# Antibody mutations at the interface with XisI

A phenylalanine in a surface loop of XisI, a protein from the Terrabacteria group, lies where both chains of a designed antibody Fv meet their target. All structures and binding effects described here are computed, and none has been measured experimentally.

Target sequence: MERINYSELIQKILKGHLANDLNDTEVQLICDPKEHHYLIINLGWKEAEYQRVYGCIIHIDIKDNKIWIQRDFTEVGIANELLAAGVPKQDIVLGFQAPYKRKFTEFAVG

Starting Fv: VH: QVQLVQSGAEVKKPGASVKVSCKASGYNFLNGLFNWMRQAPGQGLEWMGWIYPEDATTTYADKFQGRVTFTLDTSISTAYMELSRLRSDDTAVYYCARDDVLREPSDGFLIWGQGTLVTVSS VL: DVVMTQSPLSLPVTLGQPASISCRSSQSLFQDSGNTYLHWYLQKPGQSPQLLIYEVSNRASGVPDRFSGSGSGTDFTLKISRVEAEDVGVYYCMQGTFPPPTFGQGTKLEIK

Predicted complex (target, then binder):
């Protein structure tokens, strides 16, 4: 029971981001715990410009028991939240970085 | 919060060397790449290379291979670029730049130093 | 090295009018498993370059929403919906998909 369940941790972290209001739009949590895809999507219309908003704010995958951060537009940083929860650096992959740059961090390359 | 502060302007003669410093604050100095660029007067940006502070691994752009050296002083979170055998066409503003590793944007030179003008005149 | 070609190199614009800058790469910046690391910078007169748009279409923090980026493969576009006086400067595209990172030649935006 001391082992971290990454799926449950990710869902808990992402639920904490649902209260954020980005550009007068709605945020939605999308979870596939079977295939391990976890997303926050921002969508709606910008009031002043009649502009369609549709975009991914956070995208996290679990692959081979590692947490891949595929998209992170948060101010706090998802990697920071995972570290604070006790996830080892070597279980975190900064998927939003170009592949050749990942080895120039303290995190896993893949 | 993350800042890159560079050393002041320099005037050099052809054949001399110059060493520009770039002091980082507000993040983990060892994590991520330190990039160097330059910009000759009225010209575009030119990438010179990078250094990984954690192990000092370097890559130099081919144009500068053999004349440029990147070094570090990790105790004061400072990167250095030394360019030797200066020519008049090395007159440029020299920049350091970094990404924020922990979140996006993390690949796109988010953080730039203020630039260091190096003038090479005979 | 990937060559980045900008068009136009000089862009005079009337205040309040739209502006568009093209950037083309010598090879596709598409990666099957990843993002396209195509970025735009603005260098205002006398200043360091500042990141404007990253990864094709994402605005950096503090960048007004009149700036937008689009494109894929080899063709990319920066648009300003209504040019303001503070938008004057030189715009650069840069690719980070393949080492080494490479910049376009720059596009000088001026108010006419």

Binder residues are marked HC (heavy chain) or LC (light chain) and numbered sequentially along each chain. Unprefixed residues, such as that phenylalanine, F96, belong to the target. Each trial is compared with the template, the best design so far.

## The hydrophobic surface around target F104 and F107

Trial 1 makes HC L102->G + LC N35->L. The leucine, in CDR-H3, rests against F107, while the CDR-L1 asparagine only grazes Q70, R71 and F96. The variant is expected to be a weaker binder and is set aside. LC L35 packs against F96, but the glycine makes little contact, and neighbouring CDR-H3 contacts shift. Removing the side chain probably costs hydrophobic contact and loosens the loop.

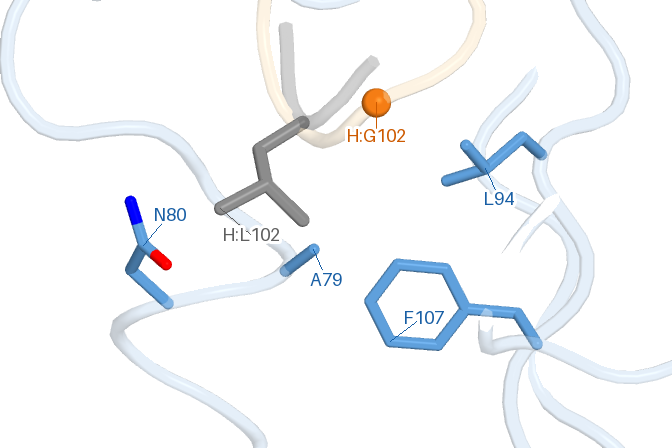
HC L102->G is shown near target A79, N80, L94 and F107, with the old side chain gray, the new residue orange and the target blue. These views use one predicted model apiece and draw its polar contacts as dashes; the text follows the consensus of the predictions, so the two can differ.

Trial 2, HC L33->F + HC L102->Y, replaces leucines that touch F104 and F107, respectively. The pair is predicted to be advantageous and becomes the template. HC F33 spans K101, F104 and T105, and HC Y102 reaches A79 and N80 while retaining F107. The aromatic rings plausibly cover more surface than the leucines, although their contributions are not separated here.

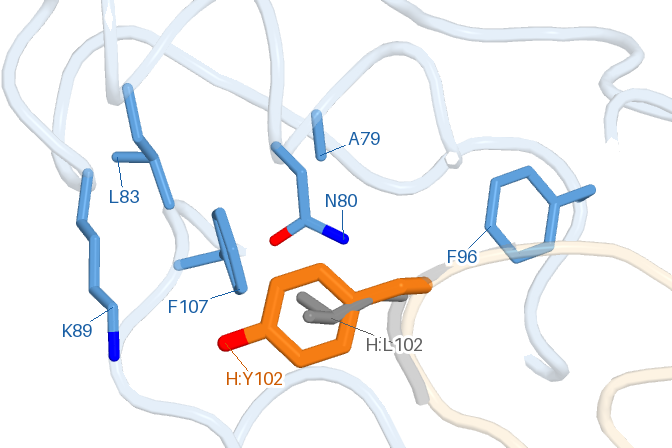
HC L102->Y is shown among target A79, N80, L83, K89, F96 and F107.

## Along the target helix at Y100

In trial 3, HC W50->S + LC G96->P alters a CDR-H2 tryptophan lying against Y100, K101 and F104, and a CDR-L3 glycine that skims A98 and Y100. A far weaker binder is expected, so the template stands. The variant cannot be placed reliably on the target, leaving its contacts unknown. Loss of the broad indole surface, backbone strain from proline, or both could be responsible.

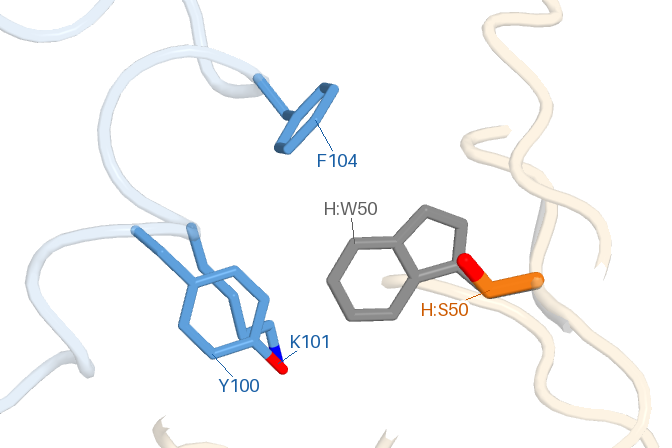
HC W50->S is shown beside target Y100, K101 and F104, with the variant laid onto the earlier design's pose.

Trial 4 combines LC N35->L + LC T97->L, at residues in marginal contact with F96 and Y100, respectively. The mutations are predicted to be tolerated, without benefit, and are not kept. LC L35 again meets F96, whereas LC L97 remains peripheral. Small gains may be offset by lost light-chain contacts with A98, P99 and R102. This tolerance suggests that the glycine is the main liability in trial 1.

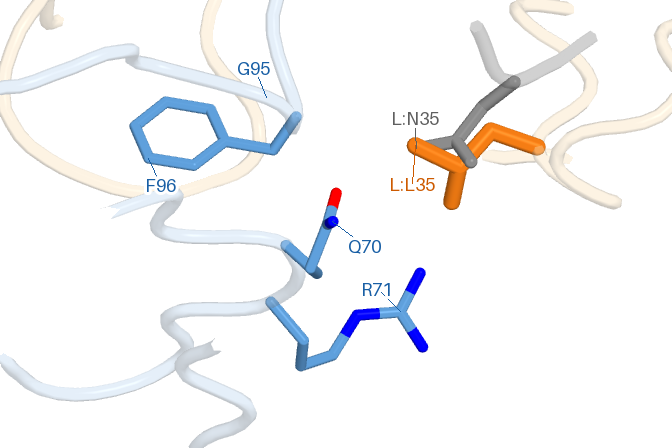
LC N35->L is shown near target Q70, R71, G95 and F96.

Trial 5 introduces HC F33->W + LC S33->Y. The phenylalanine contacts K101, F104 and T105, and the serine's backbone hydrogen-bonds to R102. The combination is predicted to be severely damaging and is dropped. The tryptophan adds Q97 to its contacts, but the tyrosine finds no stable partner, and packing against F96, Q97 and P99 is lost elsewhere. The added bulk may displace neighbouring loops, though neither mutation can be singled out.

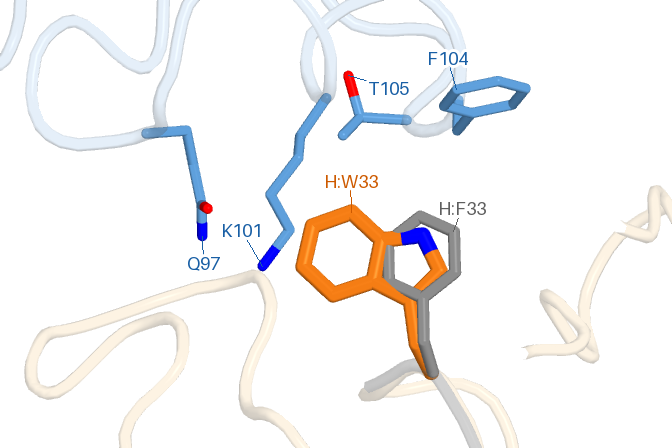
HC F33->W is shown with target Q97, K101, F104 and T105.

## Charged positions in the heavy-chain loops

Trial 6, HC R103->V + HC D107->N, removes two CDR-H3 charges: an arginine lying against E75 and an aspartate salt-bridged to K101. This design is expected to be a stronger binder, and both mutations carry forward. The valine makes only glancing contacts. HC N107 hydrogen-bonds to the backbone of F96 and A98 and packs against Q97, which also gains bonds from the backbones of HC D100 and HC V101. Unlike a carboxylate, an amide can donate hydrogen bonds, which may suit this exposed stretch of backbone.

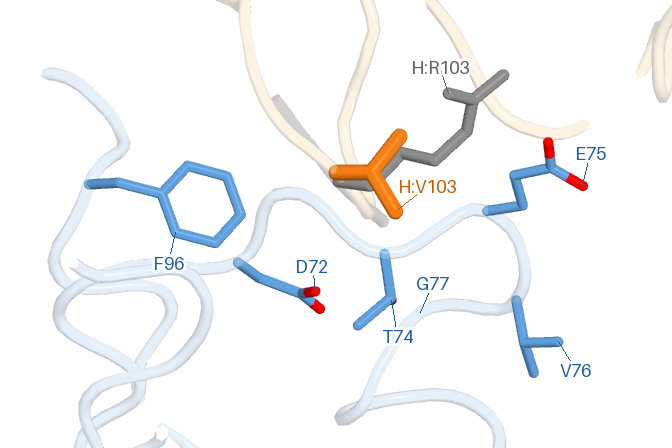
HC R103->V is shown beside target D72, T74, E75, V76, G77 and F96.

Trial 7 makes HC E104->Q + LC F98->H. The glutamate forms a salt bridge with R71, bonds to the D72 backbone and contacts F73 and F96; the phenylalanine just brushes Y100. Binding is predicted to weaken, and the template is unchanged. Glutamine preserves the backbone bonds but loses the salt bridge, while histidine stays at the margin of Y100. The bond from LC S33 to R102 also disappears, so either mutation could carry the cost.

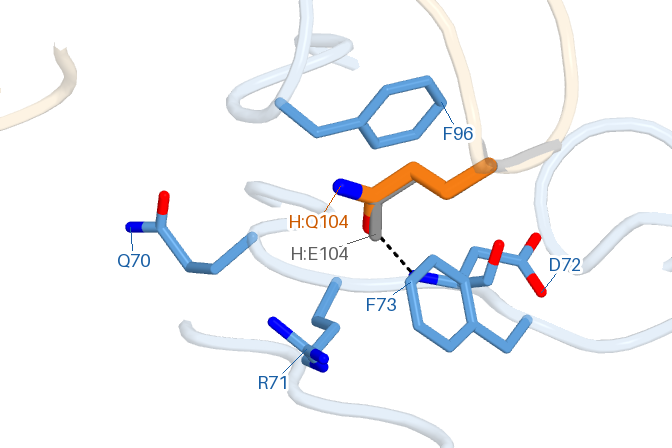
HC E104->Q is shown with target Q70, R71, D72, F73 and F96.

Trial 8, HC D55->N + HC E104->Q, changes the same R71-bound glutamate along with a CDR-H2 aspartate close to the negatively charged E106. The prediction is a stronger binder, which becomes the template. HC N55 hydrogen-bonds to E106 and the F104 backbone, and HC Q104 behaves as before. Comparison with trial 7 suggests that the gain comes from replacing charge repulsion with hydrogen bonds, although the glutamine's own effect remains unresolved.

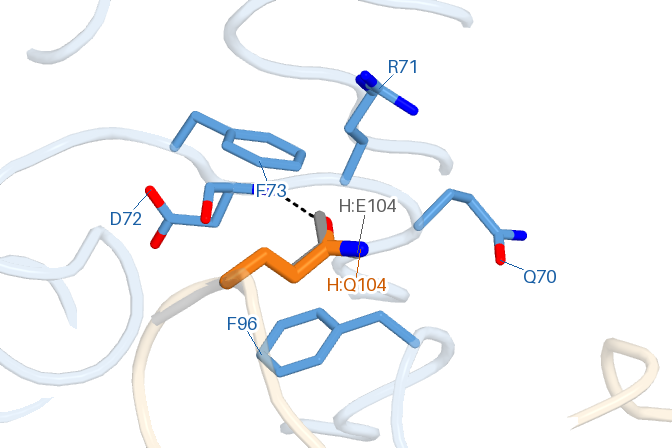
HC E104->Q is shown in this variant, facing target Q70, R71, D72, F73 and F96.

## The target segment from F96 to E106

In trial 9, HC F33->L + LC P99->D replaces the ring against K101, F104 and T105 and a proline against Y100. The pair is predicted to be tolerated, with essentially no change, and the template stays. The aspartate still touches Y100, but the leucine scarcely reaches K101, and HC W50 loses contact with Y100. The contacts do not explain the neutral result, which hints that HC Y102 matters more than HC F33 in trial 2.

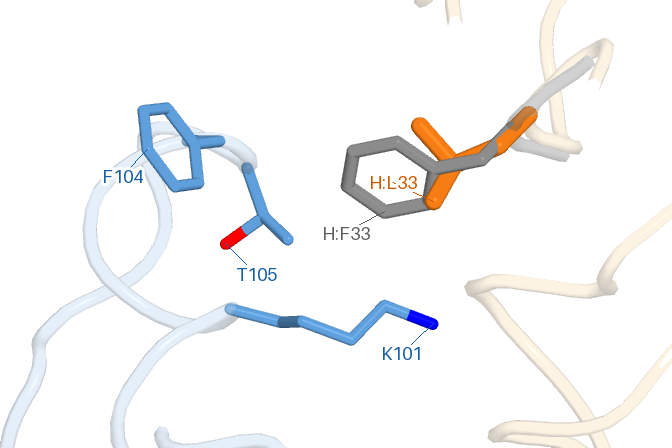
HC F33->L is shown near target K101, F104 and T105.

Trial 10 introduces HC N55->H + HC N107->H. The first asparagine bonds to E106 and the F104 backbone; the second now bonds to Q97 and K101 as well as the backbone of F96 and A98. Predicted to be strongly damaging, the pair is discarded. The histidines keep bonds to E106 and Q97, respectively, but neither bonds to the target backbone. An imidazole probably cannot reproduce the geometry of the smaller amide.

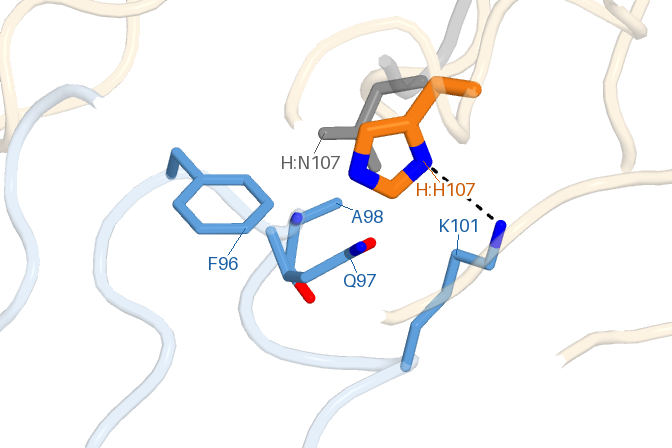
HC N107->H is shown with target F96, Q97, A98 and K101.

Trial 11, HC N107->S + LC T97->I, changes the asparagine linking F96, Q97, A98 and K101, and a threonine at the fringe of A98 and Y100. The result is expected to be a much weaker binder and is not retained. Isoleucine gains packing against A98, but serine keeps only the bond to K101. Its short hydroxyl side chain seems unable to bridge the asparagine's several partners.

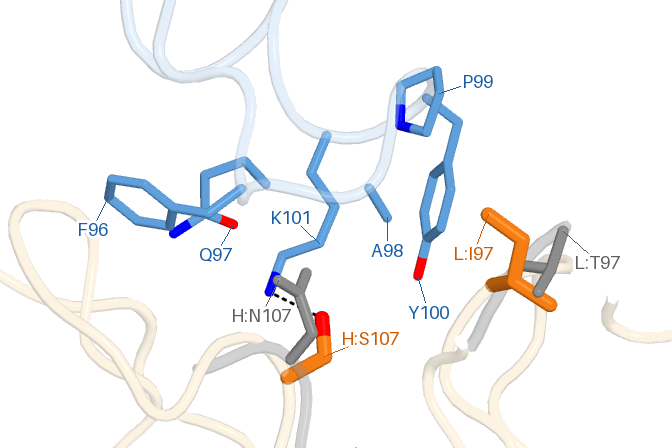
HC N107->S + LC T97->I is shown along target F96 through K101.

## The target loops at F73 and F96

Trial 12 makes HC P105->L + LC F98->Y, where the proline rests on F73 and the phenylalanine lightly touches Y100. The mutations are predicted to be damaging, and the template holds. Leucine reaches both F73 and E75, and tyrosine adds little, while other CDR-H3 contacts with R71, A79 and Q97 disappear. Proline may maintain the loop's shape. However, both trials that alter LC F98 fare worse, so a structural role for that residue is also possible.

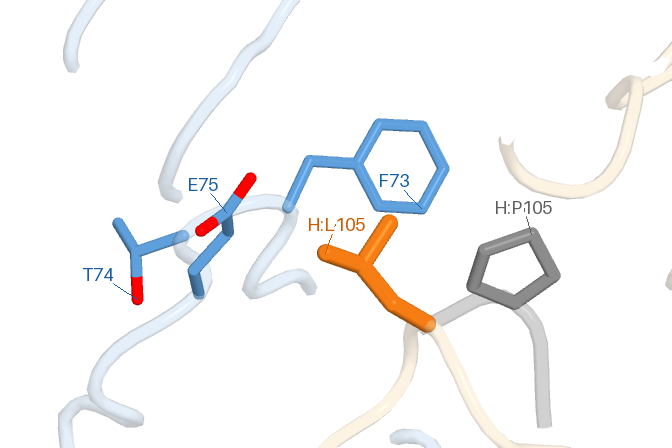
HC P105->L is shown beside target F73, T74 and E75.

In trial 13, HC N107->T + LC Y37->V replaces two residues that hydrogen-bond to the backbone between F96 and A98. The tyrosine also lies across all three residues of that stretch. A far weaker binder is predicted, and neither mutation is kept. Threonine retains only packing against F96, and valine hardly reaches A98. These short, branched side chains probably leave the backbone without its polar partners from either chain.

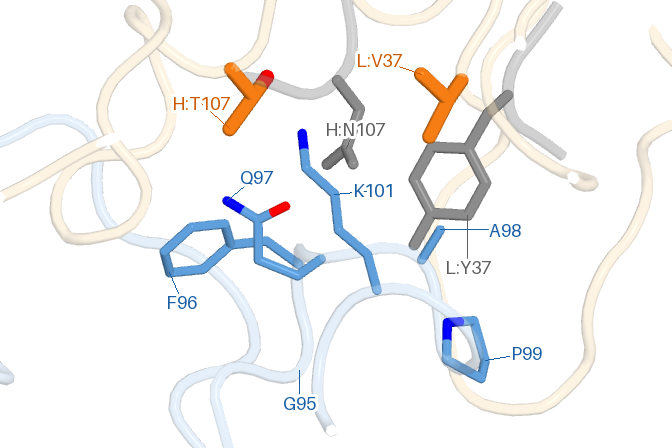
HC N107->T + LC Y37->V is shown around target G95 through P99 and K101.

Trial 14, HC Y102->L + HC Q104->E, restores two starting residues. The tyrosine contacts A79, N80 and F107; the glutamine touches R71, F73 and F96 and bonds to the D72 backbone. The variant is expected to be a weaker binder, leaving the template in place. The R71 salt bridge returns, while leucine contacts L94 and F107 but gives up A79 and N80. The restored charge pair apparently does not make up for the tyrosine's reach.

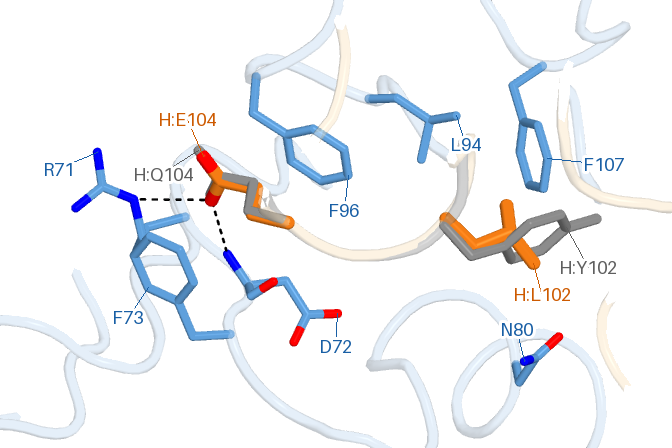
HC Y102->L + HC Q104->E is shown with target R71, D72, F73, N80, L94, F96 and F107.

## The interface as a whole

The best design is that of trial 8, which is expected to be a far stronger binder than the starting Fv and has a confidently predicted interface. It carries HC L33->F + HC D55->N + HC L102->Y + HC R103->V + HC E104->Q + HC D107->N, with the light chain unchanged.

Final Fv: VH: QVQLVQSGAEVKKPGASVKVSCKASGYNFLNGFFNWMRQAPGQGLEWMGWIYPENATTTYADKFQGRVTFTLDTSISTAYMELSRLRSDDTAVYYCARDDVYVQPSNGFLIWGQGTLVTVSS VL: DVVMTQSPLSLPVTLGQPASISCRSSQSLFQDSGNTYLHWYLQKPGQSPQLLIYEVSNRASGVPDRFSGSGSGTDFTLKISRVEAEDVGVYYCMQGTFPPPTFGQGTKLEIK

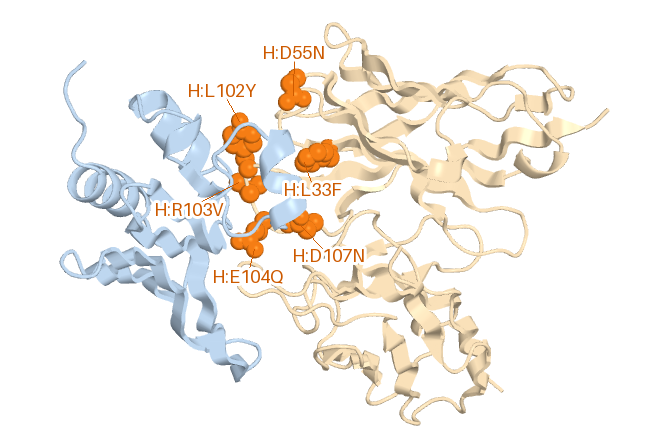
The final complex is shown with the target pale blue, the binder pale orange and the side chains that differ from the start as orange spheres.

Because every trial pairs two mutations, preferences at single positions are inferences. The predictions most consistently favor hydrogen bonding to the target backbone from F96 to A98, through asparagine at HC 107 and tyrosine at LC 37. They also favor tyrosine at HC 102 across A79, N80 and F107, a neutral amide at HC 55 beside E106, and retention of HC W50 against the Y100 helix and HC P105 against F73. At HC 104, either glutamine or glutamate holds the D72 backbone, and HC 33 appears to accept phenylalanine or leucine.

The predictions argue against an acid next to E106, a smaller side chain at HC 102, and histidine, serine or threonine at HC 107. They also disfavor enlarging HC F33 and LC S33 together, and suggest caution in replacing LC F98 despite its slight contact with the target.